Target, an NTP transferase domain-containing protein from Halobacteria: MCGGRGTRLGAPVEKPLVEVCGRPMLDHVVEALQQSRVETIYAVTSPHTPETRTRASNLELHCIDAPGDGYVSDLGYALDRVLRPVVTVVADLPLLLPDHVDAVVEAAEGGSLTVCVPVARKRSLGSSVDESLVFDYRGTPVCPAGLGVVGADSAQPDESATEHTDEATSEHTDDSDTDSTVYLTTDSRLALNVNRPTDIELAEGGCE

Starting antibody Fv: VH: EVQLQQSGAELVKPGASVKLSCTASGFKSKNNAIHWVKQRPEKGLEWIGRILIGSRDTKYDPKFQDKATITADTSSNTAYLQLSSLTSEDTAVYYCAGSVNASRFYWGQGTTLTVSS VL: DIQMTQSPASLSASVGETVTITCRASGNVYNALAWYQQKQGKSPQLLVYNANKLADGVPSRFSGSGSGTQYSLKINSLQPEDFGSYYCQHNYDPPSTFGGGTKLEIK

A model of the two together, with the target as the first chain:
Amino acid sequence: MCGGRGTRLGAPVEKPLVEVCGRPMLDHVVEALQQSRVETIYAVTSPHTPETRTRASNLELHCIDAPGDGYVSDLGYALDRVLRPVVTVVADLPLLLPDHVDAVVEAAEGGSLTVCVPVARKRSLGSSVDESLVFDYRGTPVCPAGLGVVGADSAQPDESATEHTDEATSEHTDDSDTDSTVYLTTDSRLALNVNRPTDIELAEGGCE
Amino acid sequence: EVQLQQSGAELVKPGASVKLSCTASGFKSKNNAIHWVKQRPEKGLEWIGRILIGSRDTKYDPKFQDKATITADTSSNTAYLQLSSLTSEDTAVYYCAGSVNASRFYWGQGTTLTVSS
Amino acid sequence: DIQMTQSPASLSASVGETVTITCRASGNVYNALAWYQQKQGKSPQLLVYNANKLADGVPSRFSGSGSGTQYSLKINSLQPEDFGSYYCQHNYDPPSTFGGGTKLEIK
């Protein structure tokens, strides 16, 4: 998902193209996917990110040009155009490893899965936390890492969609027994989404 | 195992056109591209252009924009290089190279083109 | 368009020596850089991709390094089969240009 404008970073470039360790974040995430077991990589872009669209094309990705109607709407648009199960990953995880991708594919076993990190873990690392994404999991505040699987049996990407949904979509989630499973991790690389300038400094310490 | 098979050697007259082919096999991904490269003995390797097989999107080096046309048949995973208005400067070995997600390149065996009267 | 400047253009070395070939890009190629070996009369063969990743089956005496605009291929403990031509290529943004090549001759 590559639709971010980079407003919170104050950068002169689109968020997926913000550099970490001398390379755009998009390039880091794509490299991890290229070295994983996934076979086809799609880039979901919007009219707000034309430079990212160009970079994705030069990376030889299958581009899905979403309407730019918000993250949840654009994710739904993309999911209607790809075969499931499918791995979903945000472009702001520059420390993503191929082993992370392979592990979630294996753990999902064709079903839906959302990787989550305890809020306490993100705070102990100094990583930023988006409070709007925080929810309770078995008594522990957690937030989605931005990595998951949408399974073939999912009627709606609903519980995982609260991480990125805002308004229109969650009302029908309760009649499905195919909700996404939470995959809880304390992995420091999956705890670091780059949303603010201080996140860049933390990420650069992990490139080694 | 990834392999690229190129069409055989061509002997053509100046002013003619020729169409070279390159068929890729063994790619696991649908994200593949075929790149075309020219090699003259004194000039080294020159990138001509590439095509994304699935979308047929093309890019060219400006030097070849008016000389070369790259097309593809997605069902056979085959790319074509058409060279027009041939001159002696077009005498070279032409390679195709396949890539997946812009990472690794796999080369064909090359096709020798000789332009001679 | 990004141009690749490769040096040296030719190099003579003895078996067992270590050699380094360099490429400079006219703009950042973000590690989207490959190194190839070409024997006379044969296709190029991939040695290194993504600046520092060794291709399958390539001996560990080959290594790539660099970032930004400066990249190098190092060959440790040169073997007789290492003679030939070497090229760098970027694949960041089209056109995906090559360096001018380095002819390695074994003394």

The site spanned a loop at E19–P24, helical residues from D27 to Q35, the E39–I41 stretch, and R55–H62. Binder residues are marked HC (heavy chain) or LC (light chain), unmarked residues are the target's, and numbering is sequential along each chain. All structures were modeled, so every binding effect here is a prediction, not a measurement.

## Mutant 1: HC N101->R/S103->E

In CDR-H3, HC N101 lay against Q34 and hydrogen-bonded to it through its backbone, while HC S103 grazed it. The mutant was predicted to bind far worse than the start. No reliable pose emerged, so contacts could not explain why.

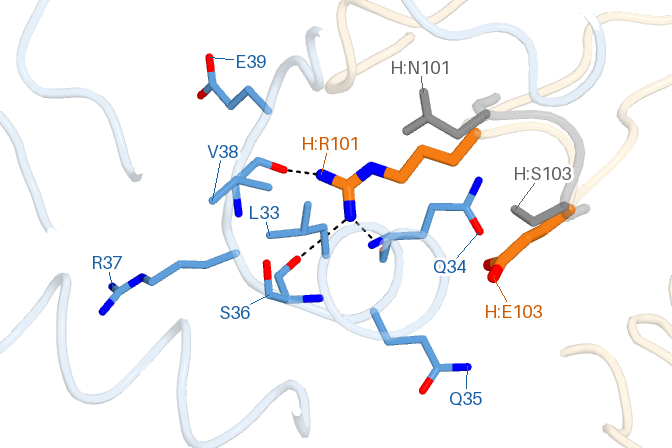
HC N101->R/S103->E near target Q34 and Q35, with old side chains gray, new ones orange and target residues blue. Dashes in these pictures mark polar contacts in a single prediction; some don't hold up in repeat predictions, and the text doesn't count them.

## Mutant 2: HC K30->A/A33->K

In CDR-H1, HC K30 brushed T40 and H62, and HC A33 rested on E60. Predicted binding was sharply reduced. The model could not place this mutant confidently; lysine may have been too long for the alanine's space, despite complementing E60's charge.

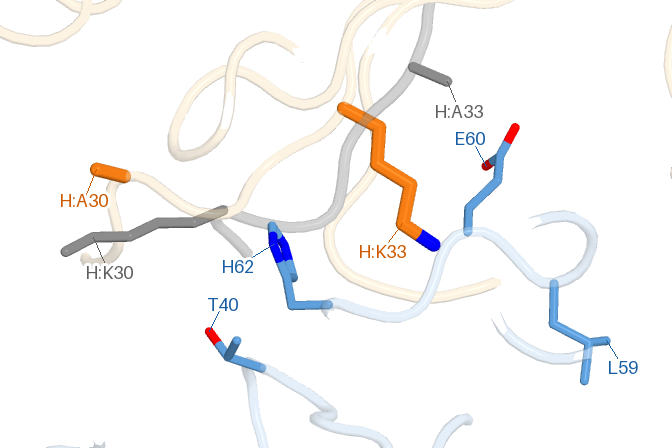
HC K30->A/A33->K beside target T40, E60 and H62.

## Mutant 3: HC N31->G/S99->Q

HC N31 contacted T40 and hydrogen-bonded to H62 and the I41 backbone; HC S99 hydrogen-bonded to E60. This pair came out far behind in the prediction. Its pose was uncertain, but removing the asparagine side chain or crowding E60 could have been responsible.

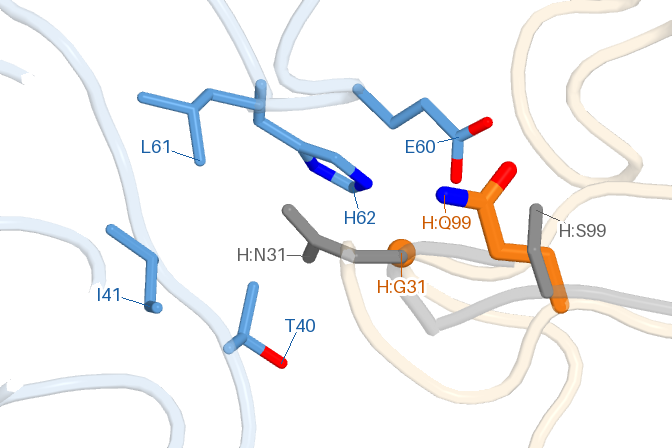
HC N31->G/S99->Q laid onto the earlier design's pose, near target I41, E60 and H62.

## Mutant 4: HC N101->L, LC N28->Q

HC N101 sat against Q34, and LC N28 skimmed G22. The mutant outperformed the start in silico, and both substitutions were kept. HC L101 packed against Q34 and I41, its backbone now bonding to E60, while LC Q28 remained peripheral. Nonpolar contact with I41 plausibly helped, though neither substitution was tested alone.

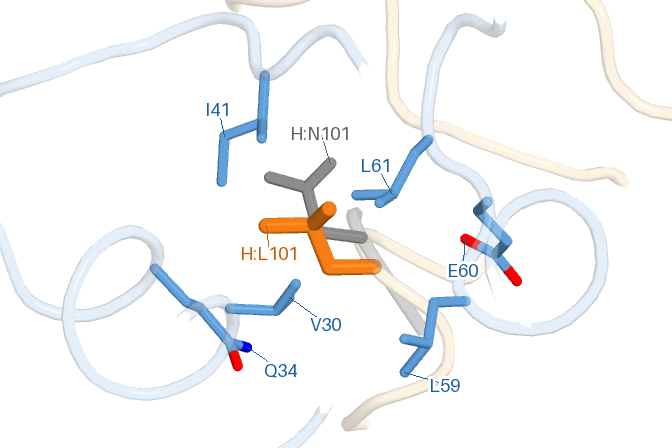
HC N101->L among target Q34, I41 and E60.

## Mutant 5: HC F105->Y, LC Y92->F

HC F105 had no persistent target contact; LC Y92 leaned on R55 and bonded to it through its backbone. Predicted binding was reduced relative to the best design so far, mutant 4. LC F92 retained those interactions, HC Y105 stayed off the target, and LC K53 gained a salt bridge to E31. These contacts did not explain the decline.

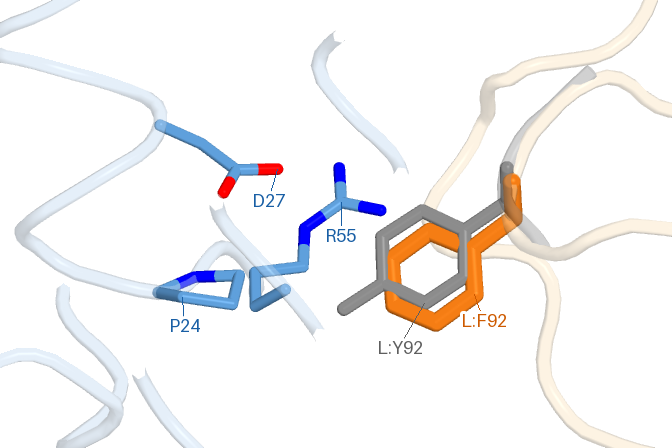
LC Y92->F beside target P24, D27 and R55.

## Mutant 6: HC D57->E, LC K53->R

HC D57 in CDR-H2 just reached S57, and LC K53 in CDR-L2 made no lasting contact. The mutant was predicted to bind better and replaced mutant 4 as the best design so far. HC E57 hydrogen-bonded to S57 and formed a salt bridge with target R53, while LC R53 paired with E31. Both longer side chains probably reached opposite charges more easily.

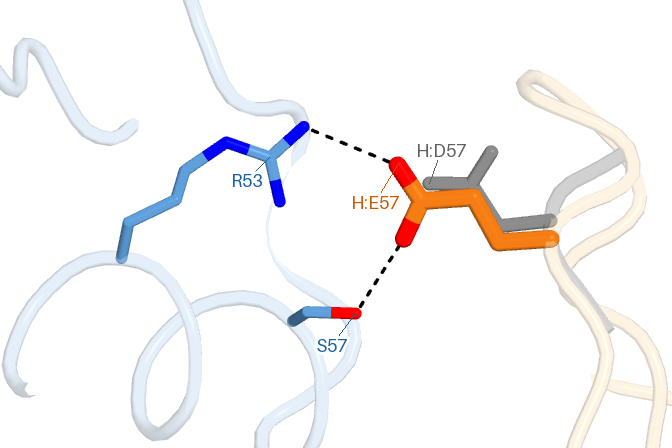
HC D57->E with target R53 and S57.

## Mutant 7: HC S29->N/S99->H

HC S29 hydrogen-bonded to the E39 backbone, and HC S99 to E60. Together the substitutions were predicted to be very harmful. The new residues kept those bonds, but HC L101 and HC A102 lost their backbone bonds to E60, and HC A102 left L59. The bulkier histidine may have displaced CDR-H3.

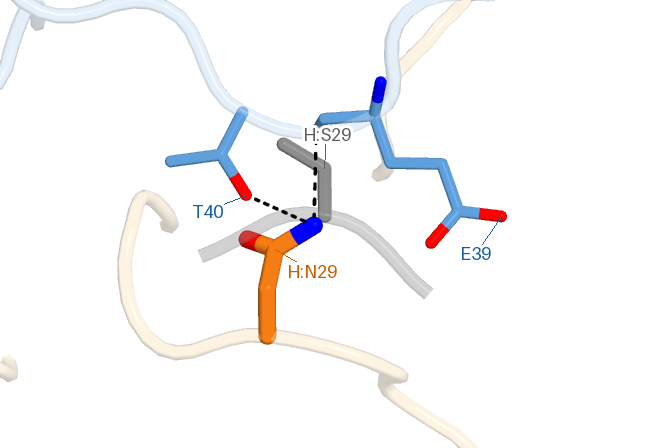
HC S29->N near target E39 and T40, with the old binder laid onto the new pose.

## Mutant 8: LC Y30->N/Y92->L

LC Y30 in CDR-L1 covered E19 and G22–P24, hydrogen-bonding to E19; LC Y92 lay against R55. The mutant underperformed mutant 6 in silico. LC L92 preserved the R55 interactions, but LC N30 touched only P24. Losing the ring's broad coverage of the loop was the likelier cause.

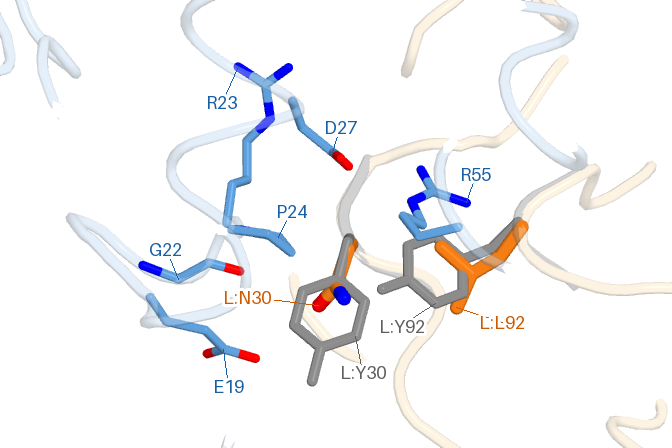
LC Y30->N/Y92->L with target E19, G22–P24 and R55.

## Mutant 9: HC S99->Y, LC N50->R

HC S99 bonded to E60, while LC N50 lightly touched E31 and Q34. Predicted binding was greatly reduced. HC Y99 scarcely contacted E60, and HC N31 lost its I41 packing and its bond to the E60 backbone. LC R50 paired with E31 but approached the positive R23. Bulk near E60 and charge repulsion could both have contributed.

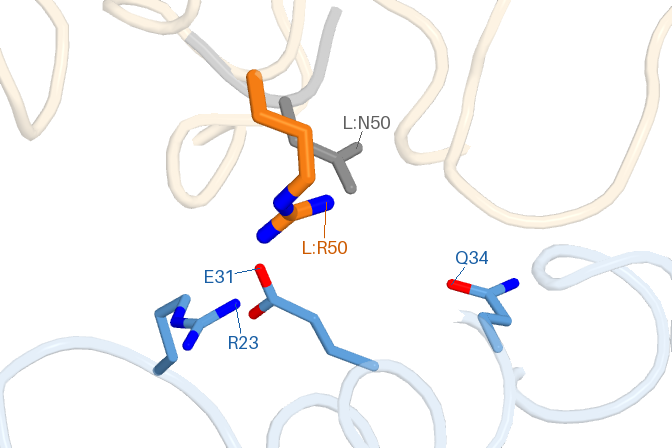
LC N50->R with target R23, E31 and Q34.

## Mutant 10: LC Y30->W/N50->G

LC Y30 lay across the E19–P24 loop, and LC N50 grazed E31 and Q34. The mutant came out far behind in the prediction. LC W30 packed against G22 and R23 but lost E19 and P24, LC G50 made no stable contact, and HC S103 lost a hydrogen bond to Q34. Tryptophan apparently could not reproduce the tyrosine's fit or hydroxyl bond.

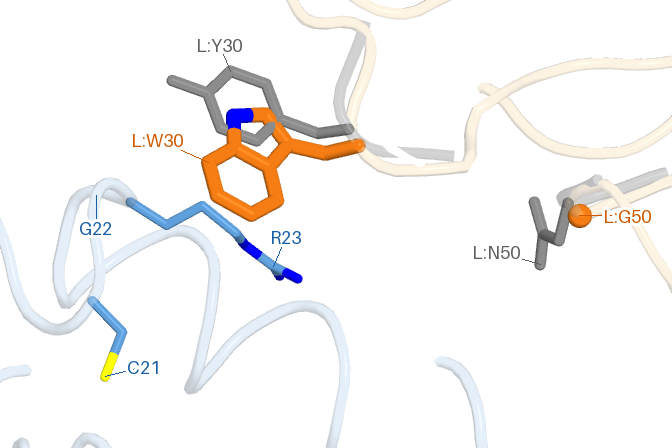
LC Y30->W/N50->G near target C21–R23, with the old binder laid onto the new pose.

## Mutant 11: HC R50->H/L101->Y

HC R50 hydrogen-bonded to N58, and HC L101 packed against Q34 and I41. The pair was predicted to bind worse. HC Y101 added L61 packing and bonds to the E39 and I41 backbones, but HC N31 lost its packing on T40 and I41, and HC H50 lost hold of the target. The ring may have gained contacts at CDR-H1's expense.

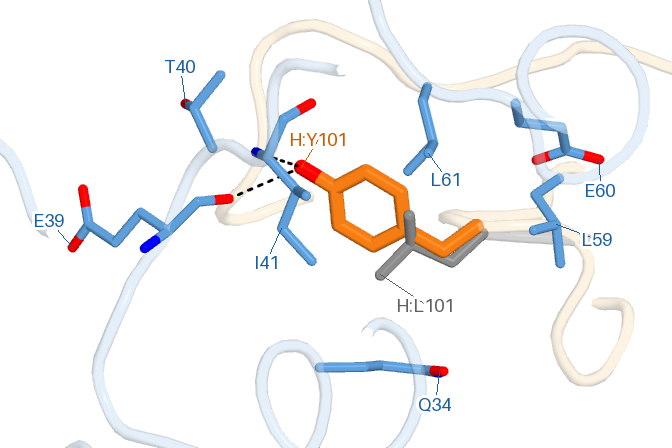
HC L101->Y among target Q34, E39–I41 and L61.

## Mutant 12: HC S99->K, LC D93->N

HC S99 hydrogen-bonded to E60, and LC D93 in CDR-L3 to N58. These substitutions were predicted to be harmful. HC K99 formed a salt bridge with E60, and LC N93 bonded to R55 and N58, but HC N31 and HC A33 lost interactions with E60. Lysine's charge perhaps only partly repaid the disturbance caused by its size.

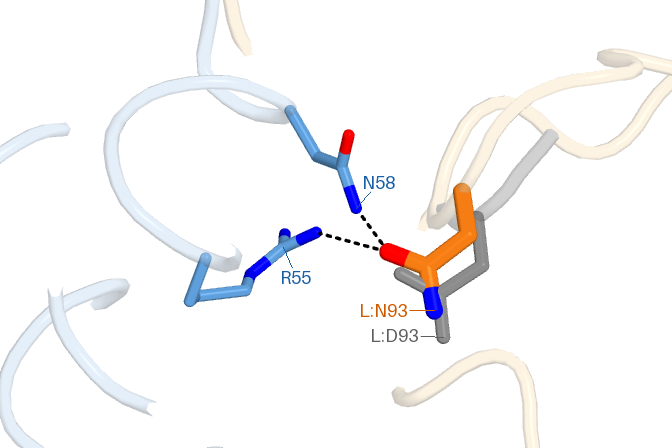
LC D93->N beside target R55 and N58.

## Mutant 13: HC R50->K, LC D93->I

HC R50 and LC D93 both hydrogen-bonded to N58. Predicted binding was essentially unchanged, and mutant 6 remained the best design so far. HC K50 bonded to the N58 backbone and paired with E60, whereas LC I93 hardly touched N58. Either the aspartate's bond mattered little or the lysine compensated.

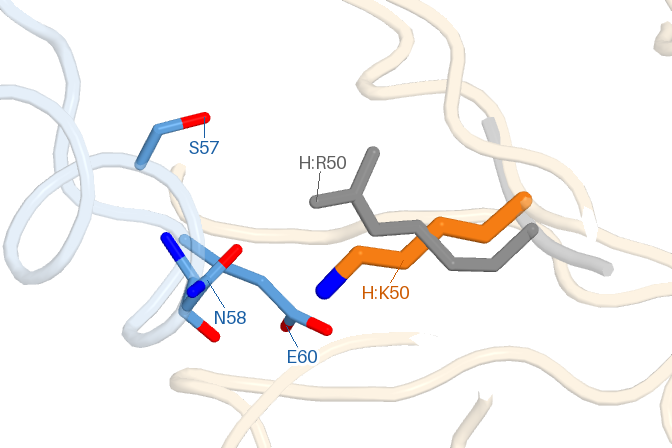
HC R50->K with target S57, N58 and E60.

## Mutant 14: LC N31->Y/D93->E

LC N31 rested against R23, and LC D93 bonded to N58. Predicted binding was improved, and both substitutions were kept. LC Y31 packed on R23, LC E93 only grazed N58, and LC N50 gained a hydrogen bond to Q34, although HC E57 lost its salt bridge. An aromatic face suits arginine and may have helped, but its contribution was not isolated.

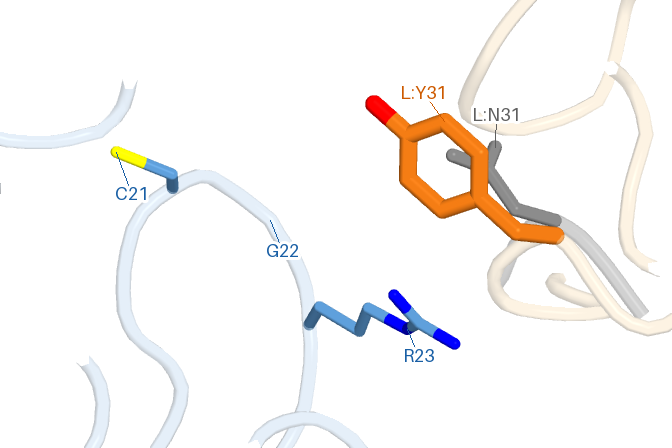
LC N31->Y next to target C21–R23.

## The final design

Mutant 14 was the best overall, with a confidently modeled interface, and was predicted to bind far better than the start. It carried HC D57->E/N101->L and LC N28->Q/N31->Y/K53->R/D93->E.

Final sequence: VH: EVQLQQSGAELVKPGASVKLSCTASGFKSKNNAIHWVKQRPEKGLEWIGRILIGSRETKYDPKFQDKATITADTSSNTAYLQLSSLTSEDTAVYYCAGSVLASRFYWGQGTTLTVSS VL: DIQMTQSPASLSASVGETVTITCRASGQVYYALAWYQQKQGKSPQLLVYNANRLADGVPSRFSGSGSGTQYSLKINSLQPEDFGSYYCQHNYEPPSTFGGGTKLEIK

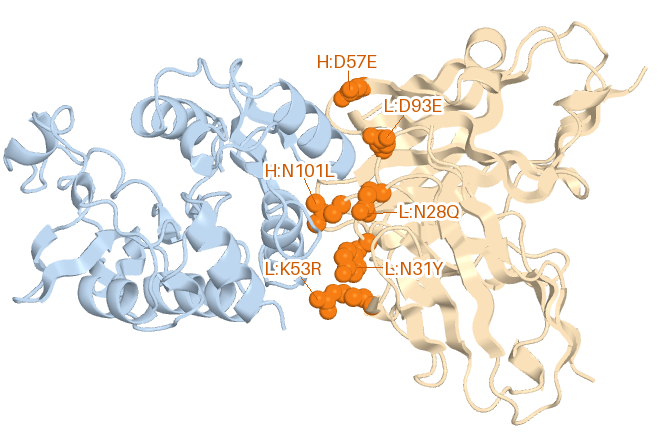
The whole final complex, with the target pale blue, the binder pale orange and side chains differing from the start as orange spheres.

Because substitutions came in pairs, preferences at single positions remained inferences. Around E60, the predictions favored small side chains, HC A33, S99 and A102, with backbone bonds from CDR-H3. They favored leucine at HC 101 against Q34 and I41, with HC S29 and N31 bonding to the E39 and I41 backbones. Tyrosines at LC 30, 31 and 92 suited the E19–P24 loop and R55, while LC R53 complemented E31 and HC E57 reached S57. LC 93 appeared more permissive.

The predictions argued against enlarging HC S99, since every mutant doing so fell behind, even with a new salt bridge. Mutants that replaced LC Y30 or Y92, or put arginine at LC 50 near R23, also trailed. Added contacts were no guarantee of better predicted binding when neighboring residues lost their hold on I41 or E60.